Biochemist: A proline sits amid a stretch of oily helical side chains on our target, serine acetyltransferase from Segatella copri.

The target sequence: MNFIRNRKFRAGPQTSLEGVICPQNSYKQQEIKVFGRSGGVLFYIASDYYRYFGKRDSIICILFKMLFSLDRGVKFLLWYRLASQKNPLRPLAIVVHKILSLRYCIYFPRQIKAGYGLYLSHSMSIVVHPNTIIGNNCNISQFVNIGSNKGTPAIIGDNVYIGPMTCLVEDVHIGNNVTIGAGSVVTHDIPNNSTAVGSPAKVINLNNPARFIMNKYSN

The starting binder, an 87-residue minibinder: MDDEELDKMVDQLLDNGTMSPEDYRELIELTRELAEAFIELFKEYAKEKNDPEMEKLIDEFEEDLMEDLDEFQEDFEKIIEEEEKKK

Here is the predicted structure of the unmutated complex.
């Protein structure tokens, strides 16, 4: 009924996602050369596509397969990427992203700074605070809640698997190459290269790099 | 209209307290034009592939998308009418 009236969706920053999450590294320039004249948004779309399909394709083929996929997560990500950055379709994408957010029960605002190769597993009831920072090649599973009461939400590194029904609270810092087990409540920082489980989550392994990240996108 | 003005207009749409009904209607018409262009892109792709199943998917998507945009606009017009009655 009053969907738009009751929600304040400020436009997210019109920033390149390449510079915010994964700053200044030479392999991104090589990636651009490989894709030819791919723009910033097209790079992120292609990287997400690779996480789902395990291959590289022409841009039109990528757009078609993401749009008509049976996987709601990859469909949603197409419109999230288009809504989050400057491109000719952005006004349409902001509207469609909002529609799909309600239809799929995914609250993943266009303001979120998410690195390349994002994967939403069994995408339903995912809720992520707009100021969350997410690194490259992350998995966010169904019923994950990343919230904040004070506007300082989680910062998530690269290659992080967030298992189903996980709750990340406040300003925790999740390192790189982390696995967070299903049903976890994360109240403290999690170091690199670890597995954490439980409520409250505790590190149970320090030499167990992130698992379950399929088709990891590499520069 | 340049991209910066377009982004500003879209931001105002999301902040319902600042956009006139006329500006809102212009923005919705823009989204329809963009939707038509986006769909035409896929119709051309389907012709190149000569694939009837792909063509069917695109036709169904076109119908669904335009219906979604119609419903989105209808909801917004209702909100505008209700606010005008409160004056």
């Amino acid at each position: 009924m009053n969907f738009i009236r009751n929600r304040k969706f400020r436009a997210g920053p019109q920033t390149s996602l390449e510079g915010v999450i994964c700053p200044q590294n030479s392999y991104k320039q090589q990636e651009i050369k490989v894709f030819g004249r791919s723009g910033g948004v097209l790079f992120y779309i292609a990287s997400d596509y690779y996480r789902y399909f395990g291959k590289r394709d022409s841009i039109i083929c990528i757009l078609f397969k993401m749009l008509f996929s049976l996987d709601r997560g990859v469909k949603f990500l197409l419109w999230y990427r288009l809504a989050s950055q400057k491109n000719p379709l952005r006004p349409l994408a902001i509207v469609v992203h909002k529609i799909l957010s309600l239809r799929y029960c995914i609250y993943f605002p266009r303001q979120i700074k998410a690195g390349y190769g994002l994967y939403l597993s069994h995408s339903m009831s995912i809720v992520v605070h707009p100021n969350t920072i997410i690194g490259n090649n992350c998995n966010i599973s169904q019923f994950v809640n990343i919230g904040s009461n004070k506007g300082t939400p989680a910062i998530i590194g690269d290659n992080v698997y967030i298992g189903p029904m996980t709750c990340l609270v406040e300003d925790v810092h999740i390192g790189n190459n982390v696995t967070i087990g299903a049903g976890s409540v994360v109240t403290h920082d999690i170091p690199n290269n670890s597995t954490a489980v439980g409520s409250p989550a505790k590190v149970i392994n320090l030499n167990n790099p992130a698992r379950f990240i399929m088709n990891k996108y590499s520069n | 209209m340049d991209d910066e003005e377009l982004d500003k207009m879209v931001d105002q749409l999301l902040d319902n307290g600042t956009m006139s009904p006329e500006d809102y209607r212009e923005l919705i018409e823009l989204t329809r034009e963009l939707a038509e262009a986006f769909i035409e892109l896929f119709k051309e792709y389907a012709k190149e592939k000569n694939d009837p199943e792909m063509e069917k998917l695109i036709d169904e998507f076109e119908e669904d998308l335009m219906e979604d945009l119609d419903e989105f606009q209808e909801d917004f017009e209702k909100i505008i009418e209700e606010e005008e009655k409160k004056k």

Structural biologist: That proline is the target's Pro91. Every structure and binding outcome here is computed, not measured. Each variant is compared with the reference, the best design so far.

Biochemist: What does p.Leu57Phe do? This leucine, in the binder's third helix, touches target Phe68.

Structural biologist: Predicted binding is greatly reduced. No reliable complex emerges, so contacts cannot explain it, though a rigid ring may not fit here.

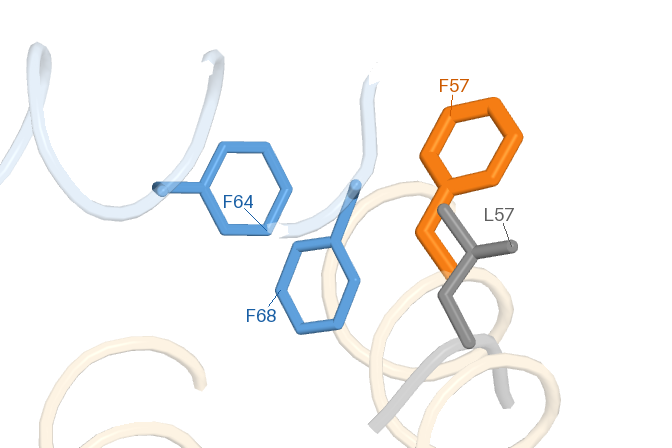
Binder p.Leu57Phe near target Phe64 and Phe68, with the old side chain gray, the new one orange and target residues blue. Each close-up shows one of several predicted models, with close polar atoms joined by dashes; a bond that most other predictions lack is treated as absent in the text.

Biochemist: And p.Phe72Val, in the same helix, where the ring meets target Val95?

Structural biologist: It underperforms in silico. Valine only grazes target Ile99, and is probably too short to cover Val95.

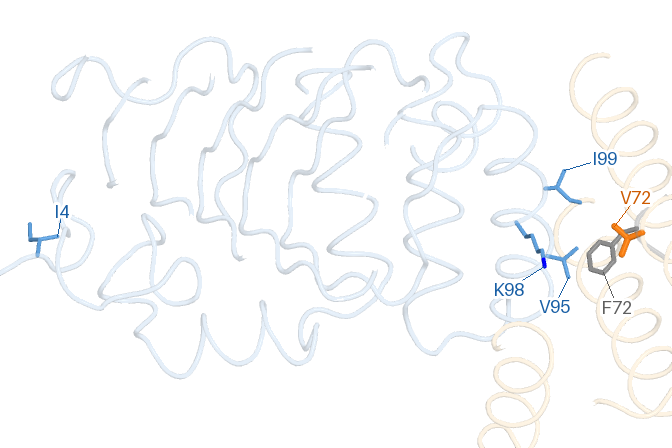
Binder p.Phe72Val near target Val95, Lys98 and Ile99.

Biochemist: How about p.Phe42Arg with p.Leu69Arg? Phe42, in the second helix, contacts target Ile60, Leu63, Phe64 and Leu67, while Leu69 contacts target Leu92.

Structural biologist: The pair ranks far lower, with no trustworthy placement. Burying charge against oily surfaces is probably costly, but either arginine could be responsible.

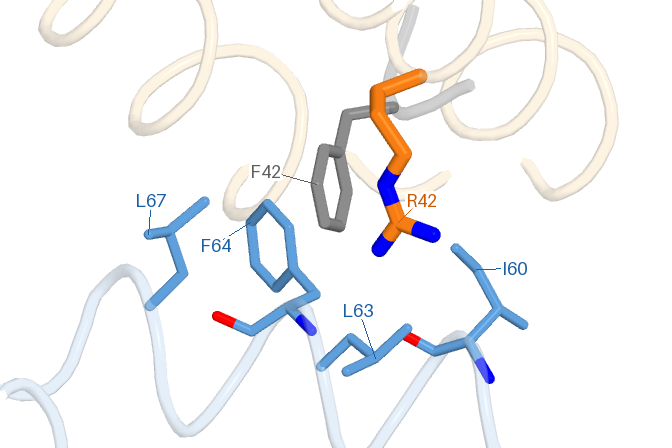
Binder p.Phe42Arg, laid onto the earlier pose, near target Ile60, Leu63, Phe64 and Leu67.

Biochemist: What about p.Leu34Ala with p.Asp68Glu? Leu34 lies against target Pro91 and Leu92, and Asp68 forms a salt bridge with target Arg103.

Structural biologist: This variant is predicted to bind worse. Glutamate keeps the bridge, while alanine touches only target Leu89. Lost hydrophobic coverage is plausible, though neither replacement is isolated.

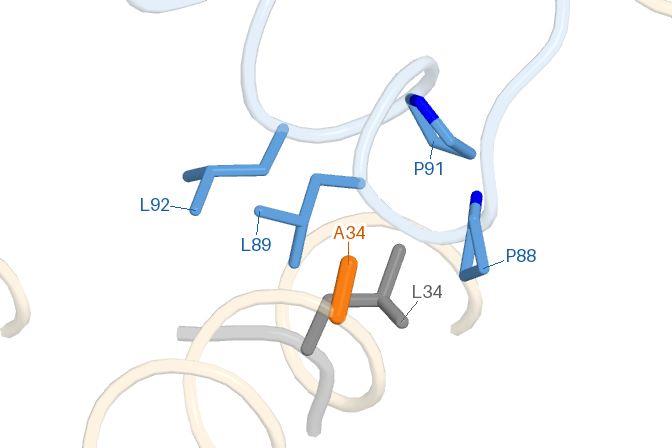
Binder p.Leu34Ala near target Pro88, Leu89, Pro91 and Leu92.

Biochemist: And p.Val10Phe with p.Thr31Val? Val10, in the first helix, touches target Pro91 and Ile94; Thr31, in the second, touches target Pro91 and Leu92.

Structural biologist: Predicted binding is improved, and this becomes the reference. Both new residues keep those partners and add target Val95. The pose shifts, and binder Asp3 gains a salt bridge with target Arg90. A larger ring and a methyl in place of a hydroxyl both plausibly suit this nonpolar patch, so the credit cannot be divided.

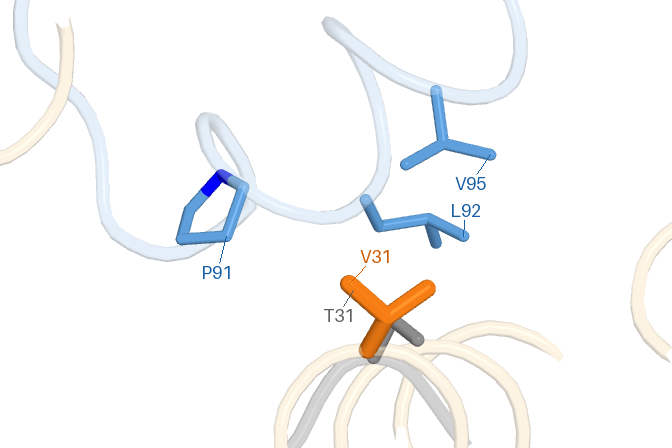
Binder p.Thr31Val near target Pro91, Leu92 and Val95.

Biochemist: What of p.Asp68Asn with p.Phe72Tyr? Asp68 now touches target Ile99 besides bridging to Arg103, and Phe72 touches target Val95 and Ile99.

Structural biologist: Together they rank lower. Both retain only Ile99. Neutral asparagine cannot form the bridge, although binder Asp64 picks it up, and tyrosine loses Val95. Either change could matter.

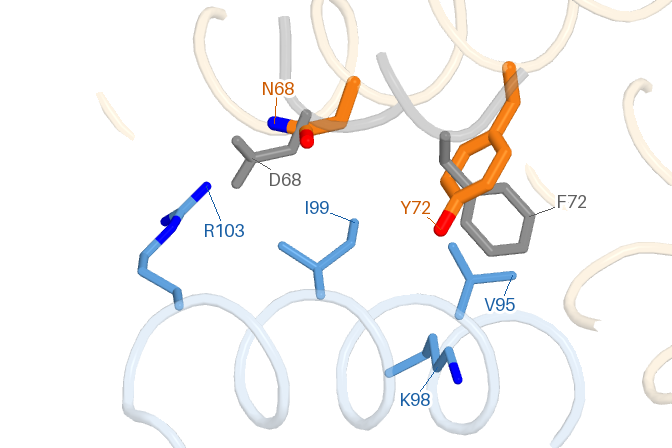
Binder p.Phe72Tyr and p.Asp68Asn near target Val95, Lys98, Ile99 and Arg103.

Biochemist: And p.Leu14Trp, in the first helix, where leucine now rests against target Lys98?

Structural biologist: It outperforms the reference in silico and takes its place. Tryptophan contacts both Lys98 and target Ile94, probably because its broad ring can span the isoleucine and the lysine's hydrocarbon stem.

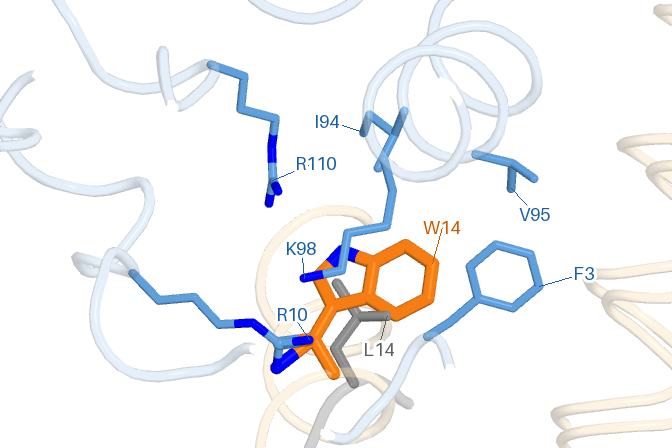
Binder p.Leu14Trp, with the old binder laid onto the new pose, near target Ile94, Val95 and Lys98.

Biochemist: What happens with p.Trp14Tyr and p.Asp68Glu, starting from those tryptophan contacts and the aspartate's contacts with target Ile99 and Arg103?

Structural biologist: Predicted binding is reduced. Yet both keep their partners, and tyrosine adds a hydrogen bond to the backbone of target Ile94. The contacts don't explain this result.

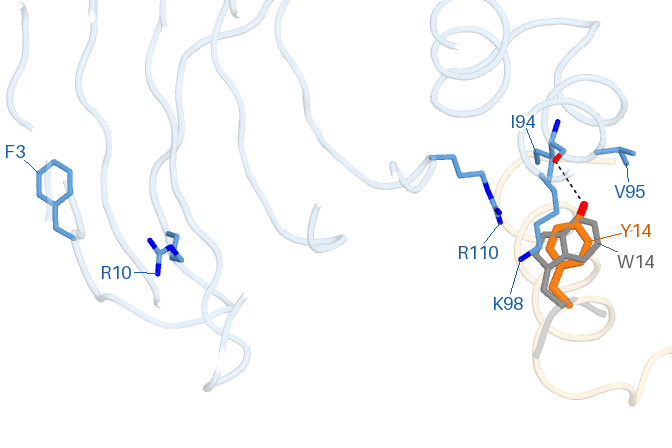
Binder p.Trp14Tyr near target Ile94, Val95 and Lys98.

Biochemist: How about p.Leu6Phe with p.Tyr45Phe? Leu6, in the first helix, meets target Arg90, Pro91 and Ile94; Tyr45, in the second, meets target Ile60 and Phe64.

Structural biologist: The combination underperforms in silico. Phe6 lacks the Pro91 contact and Phe45 the Phe64 contact. Binder Phe10 also loses target Val95, and Trp14 trades Ile94 for Val95, suggesting disturbed packing along the first helix.

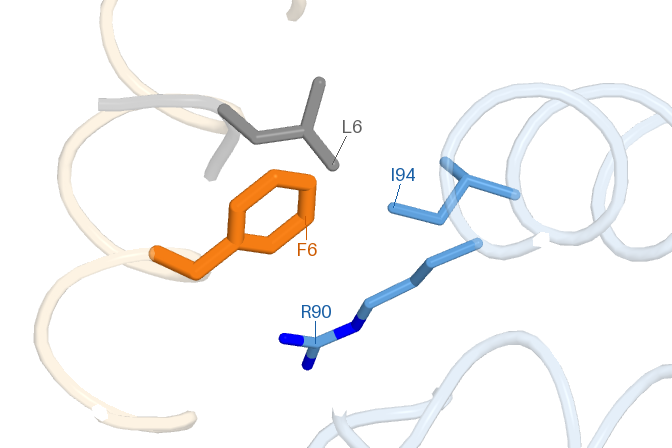
Binder p.Leu6Phe, with the old binder laid onto the new pose, near target Arg90 and Ile94.

Biochemist: And p.Ala37Leu, at a second-helix position with no consistent target partner?

Structural biologist: Predicted binding is essentially unchanged. Leucine finds no partner either, so its bulk presumably goes unused.

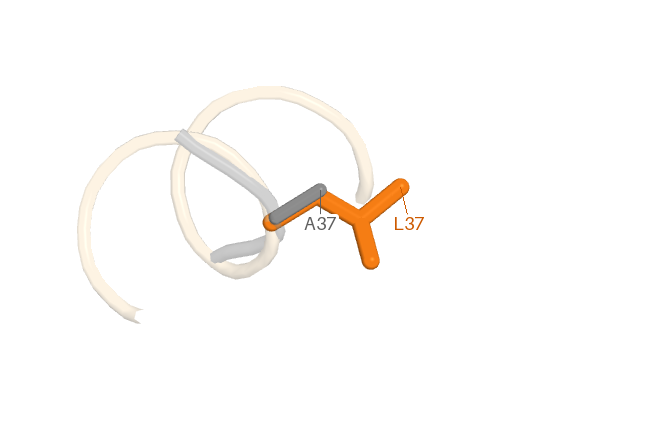
Binder p.Ala37Leu, with no target residue close enough to draw.

Biochemist: What does p.Leu57Met do at the contact with target Phe68?

Structural biologist: It ranks about level, so the reference stays. Methionine reaches target Phe64 as well, while contacts elsewhere with target Leu92 and Ile99 drop out. Its flexible chain may be accommodated where phenylalanine's ring is not.

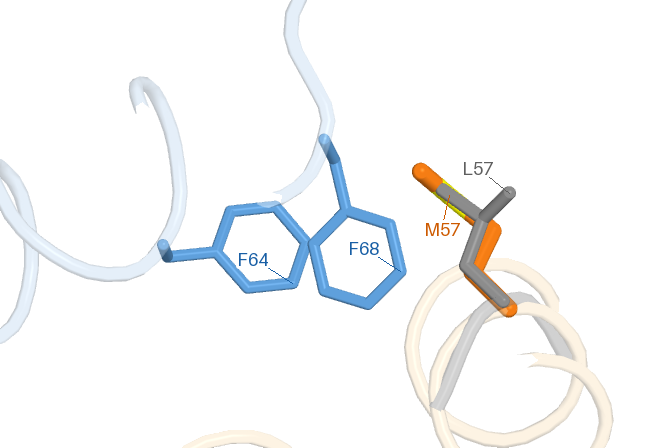
Binder p.Leu57Met near target Phe64 and Phe68.

Biochemist: And p.Met9Lys together with p.Leu57Met? Met9 has no regular target contact, and Leu57 touches target Phe68.

Structural biologist: Predicted binding hardly moves. Met57 again meets target Phe64 and Phe68, while Lys9 stays clear of the interface, which probably makes its charge tolerable.

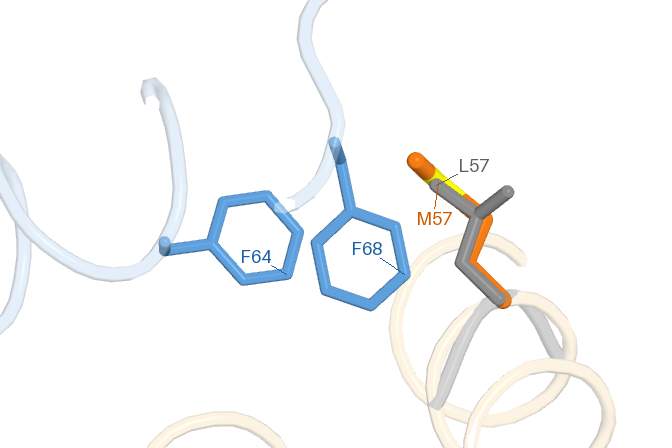
Binder p.Leu57Met, from the paired variant, near target Phe64 and Phe68.

Biochemist: What if p.Leu6Phe accompanies p.Leu57Met? The first leucine touches target Arg90, Pro91 and Ile94, the second target Phe68.

Structural biologist: That variant is predicted to bind worse. Met57 adds target Phe64, but Phe6 misses Pro91, and binder Phe10 and Trp14 rearrange as before, despite new polar contacts with target Gln111 and Lys98. Since methionine alone is neutral, Phe6 is the likelier cause.

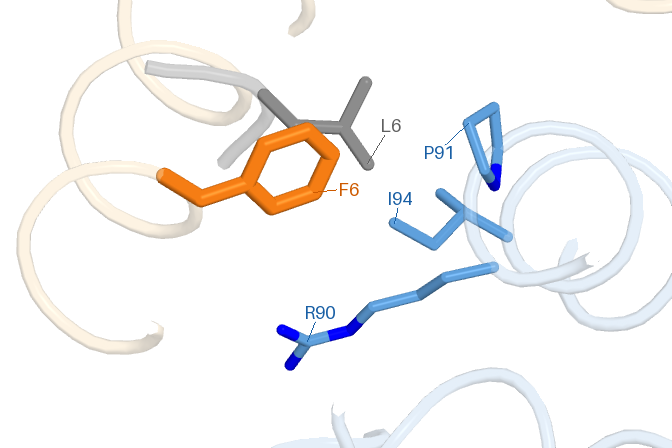
Binder p.Leu6Phe, with the old binder laid onto the new pose, near target Arg90, Pro91 and Ile94.

Biochemist: And p.Gln12Lys, at a first-helix position that doesn't engage the target?

Structural biologist: It performs much like the reference in silico. Lysine makes no lasting contact either, so the target probably feels little of its charge.

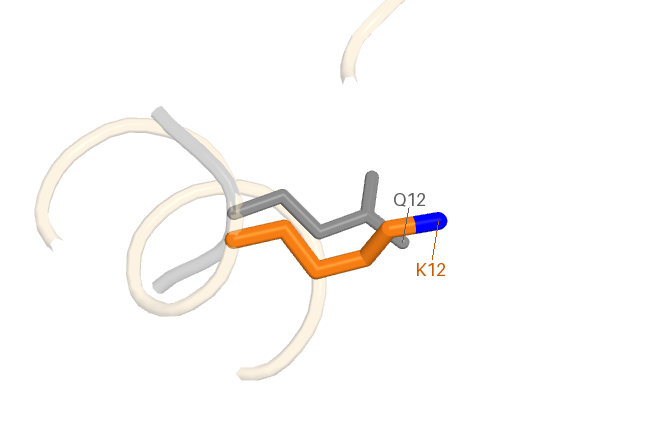
Binder p.Gln12Lys, with no target residue close enough to draw.

Biochemist: What about p.Leu6Gln with p.Leu69Trp? Leu6 contacts target Arg90, Pro91 and Ile94, and Leu69 now just brushes target Val95.

Structural biologist: Predicted binding is sharply reduced, and the binder's position becomes uncertain. Polarity at position 6 or crowding at 69 might be responsible, but there are no dependable contacts to inspect.

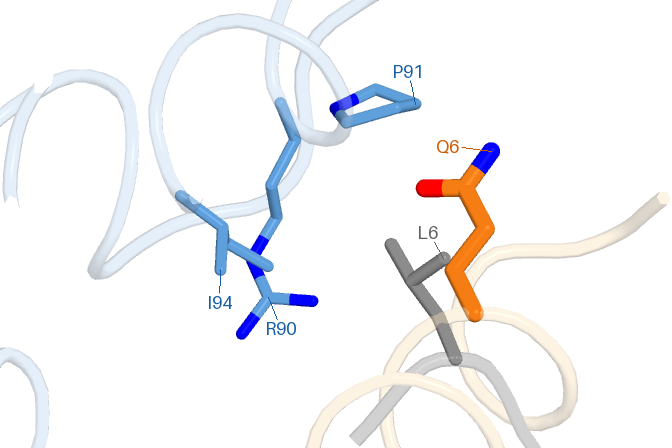
Binder p.Leu6Gln near target Arg90, Pro91 and Ile94.

Biochemist: And p.Leu6Phe alone, against those same three target residues?

Structural biologist: It ranks lower. Here the ring keeps Pro91 and Ile94 but loses Arg90. In all three Phe6 variants, binder Phe10 loses target Val95 and Trp14 loses target Ile94, so the ring probably unsettles its neighbors.

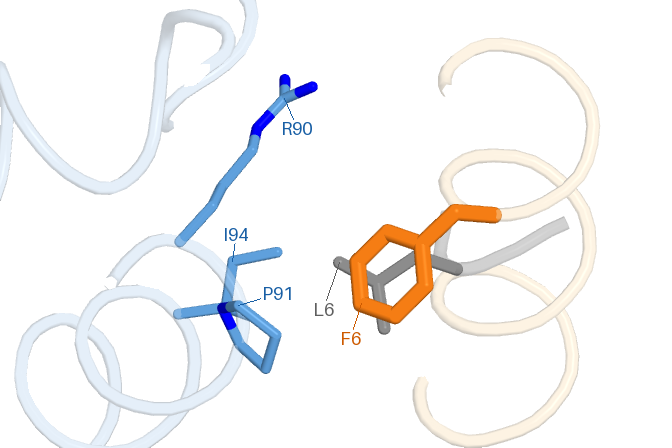
Binder p.Leu6Phe near target Arg90, Pro91 and Ile94.

Biochemist: What of p.Phe42Leu with p.Tyr45Phe? Phe42 touches target Ile60, Leu63, Phe64 and Leu67, and Tyr45 touches Ile60 and Phe64.

Structural biologist: Predicted binding is about the same. Leu42 keeps only Phe64 and Leu67, while Phe45 keeps both partners. Staying hydrophobic may be enough here, although the replacements could offset each other.

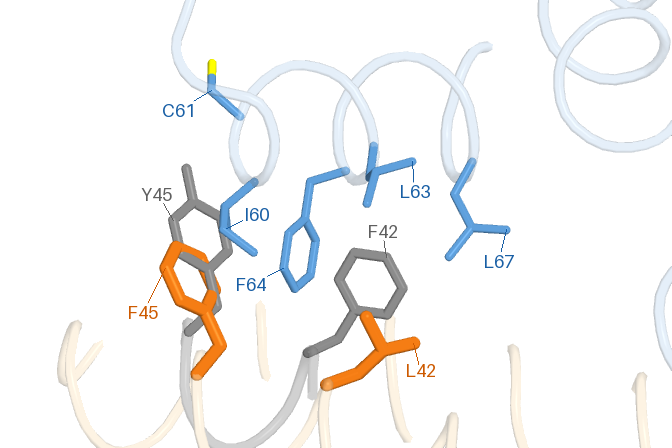
Binder p.Phe42Leu and p.Tyr45Phe near target Ile60, Leu63, Phe64 and Leu67.

Biochemist: Which design is best overall?

Structural biologist: The one carrying p.Val10Phe, p.Thr31Val and p.Leu14Trp. It outperforms the start in silico, with a confidently predicted interface.

Its sequence: MDDEELDKMFDQLWDNGTMSPEDYRELIELVRELAEAFIELFKEYAKEKNDPEMEKLIDEFEEDLMEDLDEFQEDFEKIIEEEEKKK

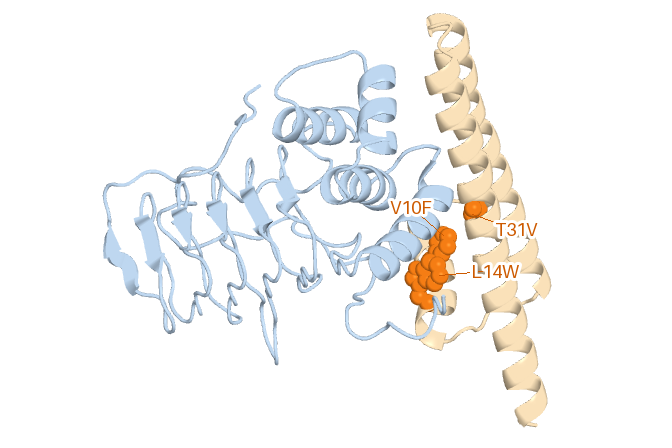
The final complex, with the target pale blue, the binder pale orange and side chains that differ from the start as orange spheres.

Biochemist: So what does this target want from a binder?

Structural biologist: The predictions favor hydrophobic coverage of two patches. Around target Pro91, Leu92, Ile94, Val95 and Lys98, they favor leucine at binder position 6, phenylalanine at 10 together with valine at 31, and tryptophan at 14, while retaining Leu34 and Phe72. Against target Ile60, Phe64, Leu67 and Phe68, the binder presents nonpolar surfaces from positions 38, 42, 45, 57, 58 and 61, with leucine or methionine at 57. Binder Asp3, Asp7, Asp11 and Asp68 pair with target Arg90, Arg110 and Arg103, though none is varied alone.

The predictions disfavor phenylalanine at 6 or 57, valine at 72, and the arginine pair at 42 and 69. The replacements at 9, 12 and 37, away from the interface, offer no predicted gain.